Q: The target is a bacterial type I restriction enzyme R protein N-terminal domain-containing protein: MMYTDLYYKISDFKIKEKHGKFYIFDDIRKKYVVLTEEEWVRQNFVKYLIMEKGYAEGLIGIEKSTNYNLQKKRMDIVAYNNFAEPVLIVECKSFSKPLTKEVLNQVASYNYSLKAPFLSITNGLSKFVLKVDYSKNRIELIDDIPEYKNFEQL

The starting nanobody, numbered sequentially along its chain: QVQLQESGGGLVQAGGSLRLSCAASGNTFSINAVGWYRQAPGKERELVASILKIGLIYYADSVKGRFTISRDNAKNTVYLQMNSLKPEDTAVYYCAAAVARDGSPISLSESYYKYWGQGTQVTVSS

Structure prediction before any mutation:
């Protein structure tokens, strides 16, 4: 059984079993949610943003809605600055799925109405991170998620 | 497309120990969980222990503290260390593998285990 640990271990989370299914406590949404591979990636990445990148728990939203082409879309993770402006949007995929650059184009289209300067996709093992310059319609692939302090310079 | 081979069964006196091995081959990337089931004559098959890809471990109440499940990812092998064995542990032990399906809950239900080994006999004498 091939598996590489994500950012954190099972013991770093509140997990319960009920009738043969597992549930994980989501500290952002303040409730237990059904544990899937994608949910495991999401919970790990939220913790990574908080613990390693300095994002405030109160400025992170999970499964927030936005409009795209007159349709309501749900974003996996959104981080905000202190002015309630979105600065980072993250799409989470199962750790069993490889990431491809083609998926980045789909995430960029979701962001059109929000205009967040940073986008990312992750399967918990790897990630792609985009910096978006809306004034010049340019997208740049960068090495990592910016530390939160860097948004004070946007 | 996944094959499982158990080994390590045998005859042991009560209080003794055995270590079962489950070697996986084929499309092992798809394995989301490996479980050990057992079936005594005339009894229903029961889950003894399971280890999920993400590291969650389950033990049946009857074996907690005596059995330890572990894995070696380099060898594609899952182990069941059975200590303090009792006559009621006598059964055929089966290794079973569940495969990932996107969007599905992570579950211990037997119906999610699609691949099964042939079984290895464990006999604990009094």
């Amino acid at each position: 059984m091939m598996y590489t640990d994500l950012y954190y271990k099972i013991s770093d989370f509140k997990i319960k079993e009920k009738h043969g299914k597992f549930y994980i406590f989501d500290d952002i949404r303040k409730k237990y949610v059904v544990l899937t591979e994608e949910e495991w990636v999401r919970q790990n990445f939220v913790k990574y943003l908080i613990m390693e990148k300095g994002y405030a728990e109160g400025l992170i939203g999970i499964e927030k809605s936005t409009n795209y082409n007159l349709q309501k879309k749900r974003m996996d993770i959104v981080a905000y600055n202190n002015f309630a402006e979105p600065v980072l949007i993250v799409e989470c995929k199962s750790f069993s799925k490889p990431l491809t650059k083609e998926v980045l184009n789909q995430v960029a289209s979701y962001n059109y109405s929000l205009k967040a300067p940073f986008l990312s996709i992750t399967n918990g093992l790897s990630k792609f991170v985009l910096k978006v310059d809306y004034s010049k319609n340019r997208i740049e692939l960068i090495d990592d998620i910016p530390e939160y302090k860097n948004f004070e310079q946007l | 497309q996944v094959q499982l081979q158990e080994s390590g069964g045998g005859l042991v006196q009560a209080g003794g120990s055995l270590r079962l091995s489950c070697a996986a081959s084929g499309n092992t990337f798809s394995i989301n969980a490996v479980g050990w089931y057992r079936q005594a004559p005339g009894k229903e098959r029961e889950l003894v222990a399971s280890i999920l890809k993400i590291g969650l471990i389950y033990y049946a109440d009857s074996v907690k503290g005596r059995f330890t499940i572990s894995r070696d990812n380099a060898k594609n092998t899952v182990y069941l260390q059975m200590n303090s064995l009792k006559p009621e542990d006598t059964a055929v032990y089966y290794c079973a593998a569940a495969v990932a399906r996107d969007g599905s809950p992570i579950s211990l239900s037997e119906s999610y285990y699609k691949y099964w080994g042939q079984g290895t006999q464990v006999t604990v004498s009094s």

A: All structures and effects on binding here come from computation, not experiment.

Q: What does S109R in CDR3 do in the first trial?

A: Predicted affinity is much lower. Ser109 only grazes the target's Gly20, yet with arginine no reliable complex emerges. That slight original contact does not explain the drop.

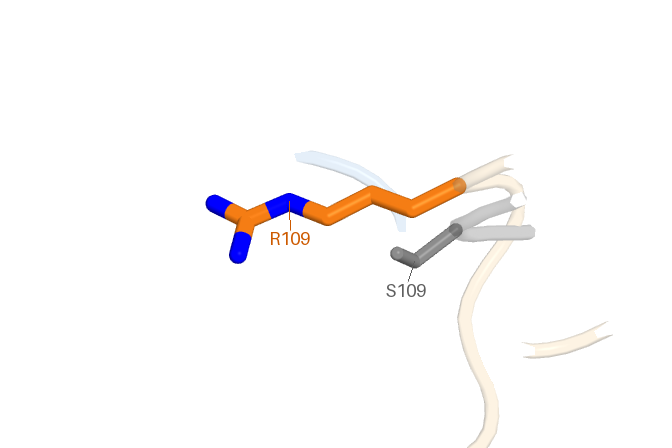
S109R overlaid on the earlier pose, with the old side chain gray and the new one orange; target residues, blue in close-ups, are too distant to appear. Each close-up shows one of several predicted models, with close polar atoms joined by dashes; only those that persist from model to model count as bonds in the text.

Q: What about I54Q in CDR2?

A: It gives far lower predicted affinity and an uncertain binding mode. Ile54 sits against the target's Tyr3, Ile10, Trp40 and Phe95, a hydrophobic cluster that probably leaves glutamine's polar amide without partners.

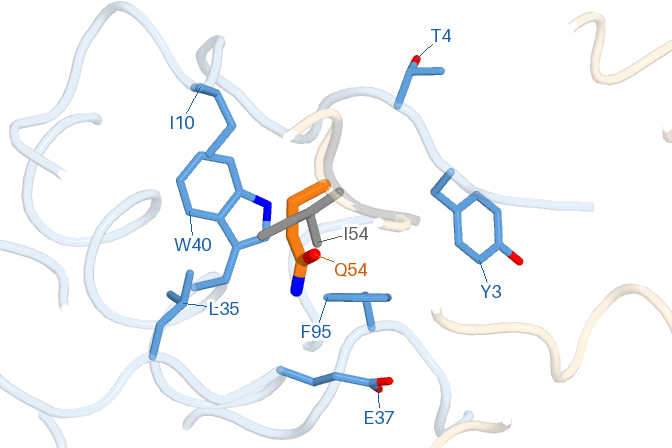
I54Q among target Tyr3, Ile10, Trp40 and Phe95.

Q: And P105I in CDR3?

A: Predicted affinity is lower. Pro105 rests on the target's Lys21 and Val34, while isoleucine finds no lasting contact. The binder's Ile106 also loses target Phe22 and gains Glu37, and its Lys53 gains Thr4. Proline's rigid ring may help shape the loop.

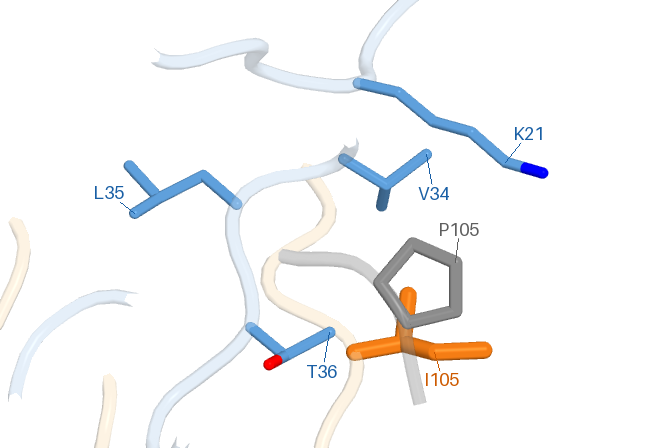
P105I beside target Lys21 and Val34.

Q: How do I54V, S104D and S107T fare together?

A: Predicted affinity comes out lower, with no dependable placement. Valine trims the side chain in the hydrophobic cluster. In CDR3, aspartate adds charge where Ser104 skims the target's Leu35 and Thr36, and threonine adds a branch where Ser107 hydrogen-bonds to the target's Gly20 backbone. Their effects cannot be separated.

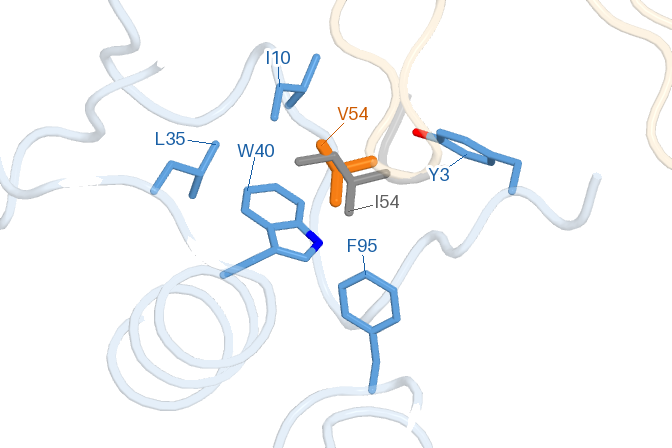
I54V near target Ile10, Trp40 and Phe95.

Q: What happens with I31L and L56V?

A: Predicted affinity barely changes. In CDR1, Leu31 only brushes the target's Met1, which isoleucine lies firmly against. In CDR2, Val56 keeps leucine's contacts with target Ile10, Ile15 and Phe22, suggesting that a smaller aliphatic group also fits. The starting design remains the parent sequence.

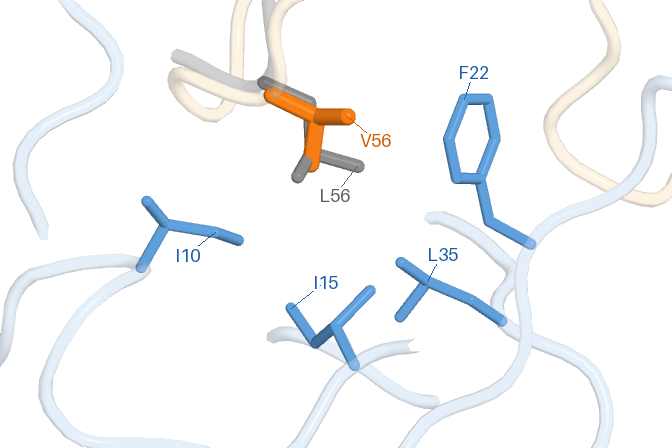
L56V with target Ile10, Ile15 and Phe22.

Q: And T28S, K53P and L56F?

A: This trial has lower predicted affinity and no trustworthy pose. Thr28 in CDR1 hardly reaches the target, but Lys53 in CDR2 lies along its Met1, Tyr3 and Phe95. Proline could distort that loop, or phenylalanine could crowd the patch Leu56 occupies.

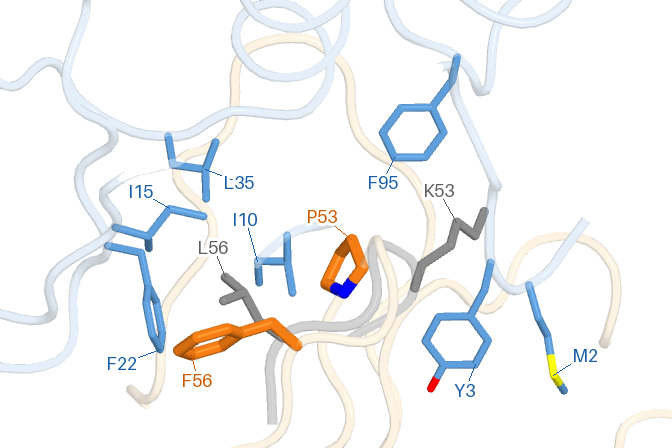
K53P and L56F near target Tyr3, Ile10, Phe22 and Phe95.

Q: What does L52Y in CDR2 do?

A: Predicted affinity is higher. Tyrosine, like leucine, lies against the target's Phe22, and its aromatic ring may match that surface better. The binder's Lys53 also gains a backbone hydrogen bond with target Thr4, while its Leu56 loses Ile15. This becomes the parent sequence.

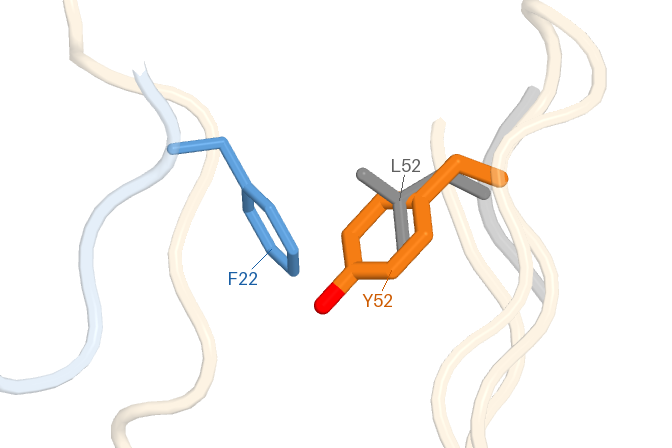
L52Y beside target Phe22.

Q: How about I54V, S104E and I106F?

A: Together they give higher predicted affinity and are carried forward. Val54 keeps the target's Trp40 and Phe95 but gives up Ile10 and Leu35. Glu104, like serine, just grazes target Thr36.

Phe106 retains target Leu35 and Thr36, trades packing against Phe22 for Glu37, and forms backbone hydrogen bonds with Phe22 as well as Leu35. The binder's Leu56 regains Ile15. The larger ring may seat CDR3 better, though no mutation is isolated. Valine's presence here and in an earlier loss shows how much the accompanying sequence matters.

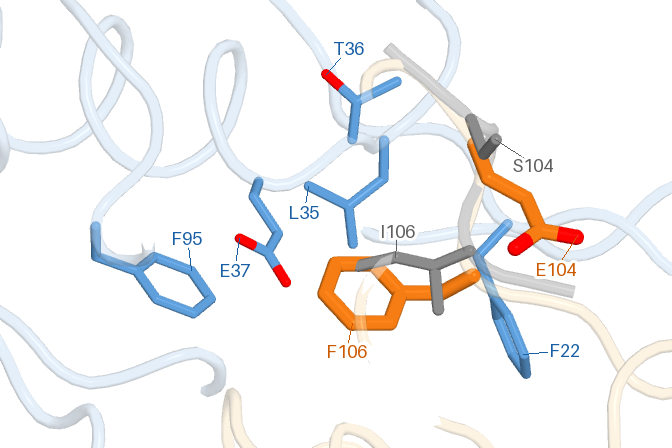
I106F and S104E near target Phe22, Leu35, Thr36 and Glu37.

Q: What follows from Y52W and K53T?

A: Predicted affinity stays about level, so neither is kept. Trp52 still meets the target's Phe22, which the binder's Tyr58 and Phe106 now contact too. Thr53 exchanges lysine's contacts with target Met2 and Phe95 for a backbone hydrogen bond to Thr4, and the binder's Leu56 loses Ile15. Gains and losses may cancel.

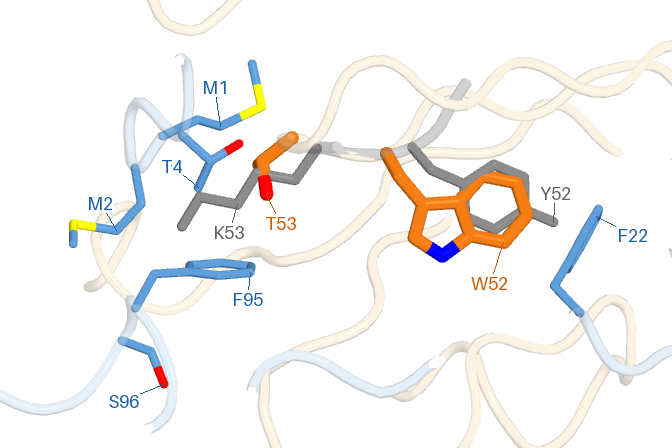
K53T and Y52W near target Met2, Thr4, Phe22 and Phe95.

Q: And Y52G, Y58M and G103S?

A: Far lower predicted affinity results, with no convincing complex. Glycine removes the ring covering the target's Phe22, a plausible cause. Tyr58 only skims that residue, and Gly103 in CDR3 only skims target Thr36, but their replacements could contribute.

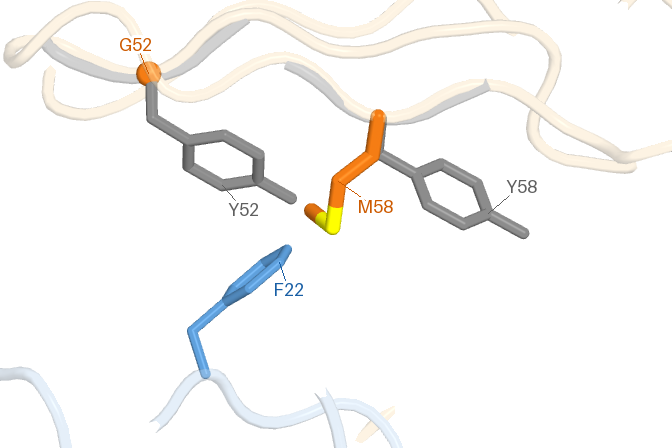
Y58M and Y52G overlaid on the earlier pose beside target Phe22.

Q: What do I31S and L56K do?

A: Predicted affinity is much lower, and the placement is unreliable. Serine removes hydrophobic bulk beside the target's Met1, while lysine brings charge to its Ile10, Ile15 and Phe22. Both sites probably prefer nonpolar side chains.

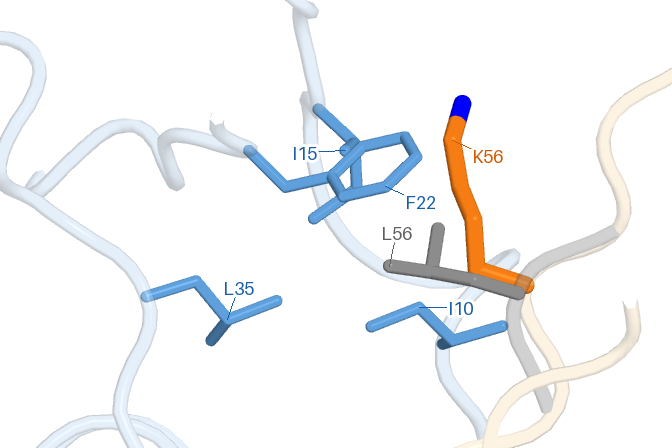
L56K overlaid on the earlier pose near target Ile10, Ile15 and Phe22.

Q: What about T28I and F29S in CDR1?

A: They leave predicted affinity essentially unchanged and are not retained. Phe29's contact with the target's Met2 disappears, both new residues merely brush Met1, and the binder's Val78 loses Met1. This edge of the interface seems forgiving.

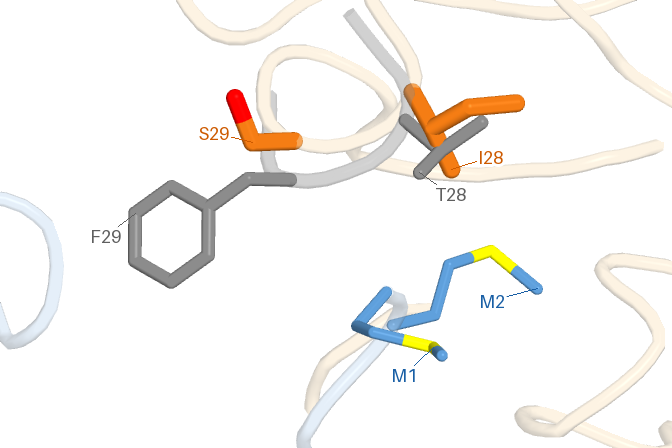
T28I and F29S by target Met1 and Met2.

Q: How does A100S with S109R fare in CDR3?

A: Predicted affinity is higher, and both join the parent sequence. Ala100 scarcely reaches the target's Glu37 and Ser96, whereas serine's hydroxyl can hydrogen-bond with them, and does in the model. Arg109 replaces a glancing contact with target Gly20 by a hydrogen bond to the His19 backbone, despite the like-charged Lys21 nearby.

S109R alone gives much lower predicted affinity in the starting design, so its effect apparently depends on the other mutations. Neither change can take sole credit.

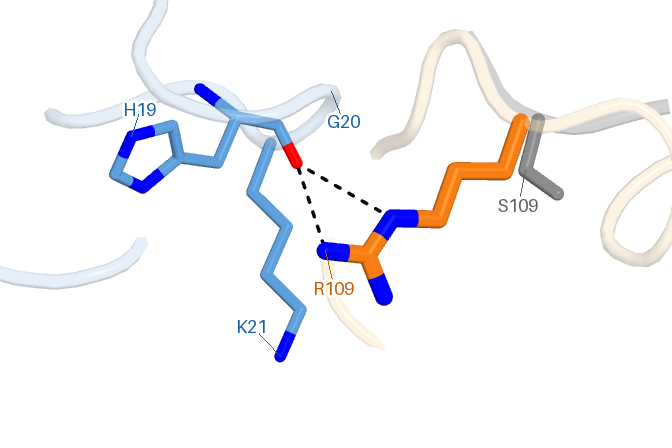
S109R near target His19, Gly20 and Lys21.

Q: And Y58L in CDR2?

A: There is little difference in predicted affinity. Leucine settles against the target's Phe22, where Tyr58 has no consistent contact in this parent sequence. An added contact need not help, and tyrosine stays.

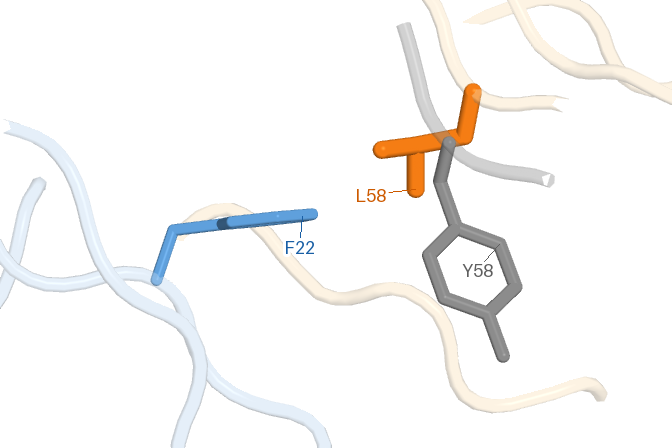
Y58L beside target Phe22.

Q: What happens with K53I, G55I and R109N?

A: Predicted affinity ends up far lower, without a credible binding mode. Lys53 contacts the target's Met2 and Phe95, and Arg109 bonds to its His19 backbone. Gly55 in CDR2 barely reaches target Ile10, but isoleucine there could strain or crowd the loop. Any of these might matter.

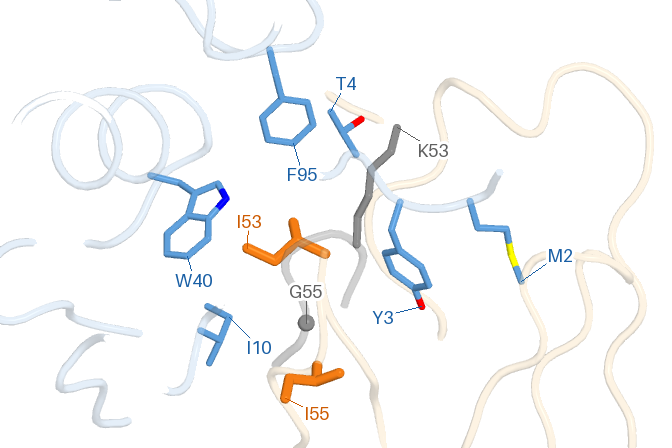
K53I and G55I near target Met2, Ile10 and Phe95.

Q: How about N32S, A33L and Y52K?

A: The trio has much lower predicted affinity and no clear pose. In CDR1, serine may be too short for Asn32's hydrogen bond to the target's Glu37, and leucine adds bulk where Ala33 grazes its Met1. Lysine replaces the ring against target Phe22 with a charged chain. The cause remains unresolved.

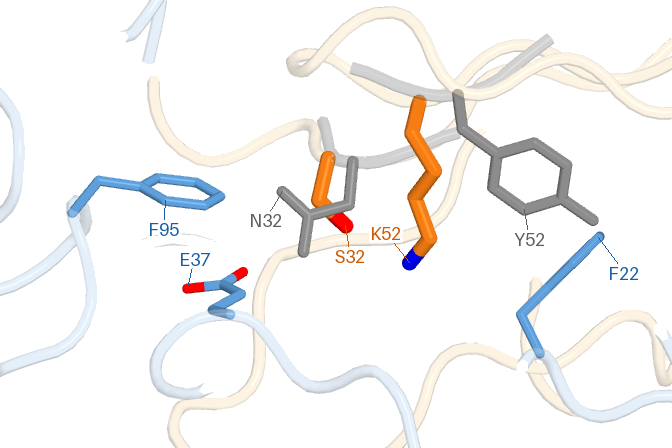
Y52K and N32S near target Phe22 and Glu37.

Q: And T28K in CDR1?

A: Predicted affinity holds roughly steady, and the mutation is not adopted. Thr28 only brushes the target's Met1 and Met2, and lysine makes no persistent contact. The framework's Asn76 loses its hydrogen bond to the target's Met1 backbone, apparently at little cost.

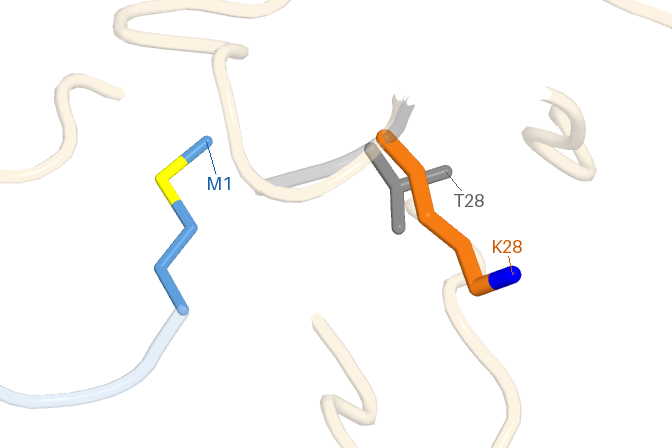
T28K near target Met1.

Q: Which design is best overall?

A: The one carrying L52Y, I54V, A100S, S104E, I106F and S109R. Its modelled interface is confident, and its predicted affinity is far higher than at the start: QVQLQESGGGLVQAGGSLRLSCAASGNTFSINAVGWYRQAPGKERELVASIYKVGLIYYADSVKGRFTISRDNAKNTVYLQMNSLKPEDTAVYYCAAAVSRDGEPFSLRESYYKYWGQGTQVTVSS

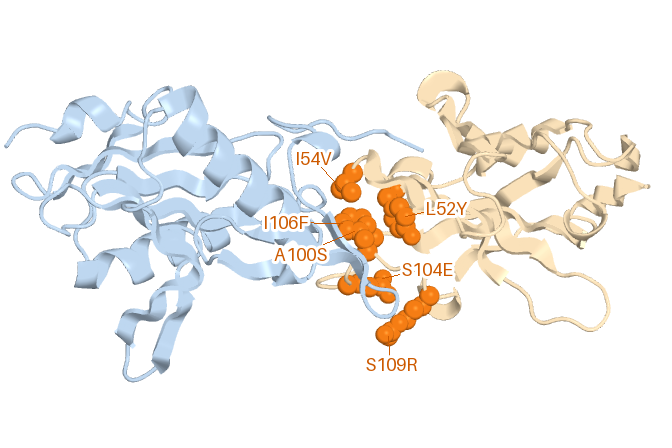
The final complex, with the target pale blue, the binder pale orange and side chains that differ from the start as orange spheres.

Q: What does this target want from a binder?

A: The predictions favor a hydrophobic CDR2: an aromatic residue at 52 against the target's Phe22, isoleucine or valine at 54 against Trp40 and Phe95, and leucine or valine at 56 against Ile10, Ile15 and Phe22.

In CDR3 they favor Pro105, followed by Phe106, Ser107 and Leu108, which hydrogen-bond to the target's backbone at Gly20, Phe22 and Leu35. Polar support comes from the binder's Asn32 and Ser100 at target Glu37, its Asp102 in a salt bridge with Lys97 and, in the right sequence context, its Arg109 at His19.

Binder positions 28, 29 and 58 look more permissive. The predictions argue against replacing Pro105 with isoleucine or putting glutamine at 54 and, less certainly because those mutations come in groups, against lysine at 52 or 56, glycine at 52 and bulk at 55.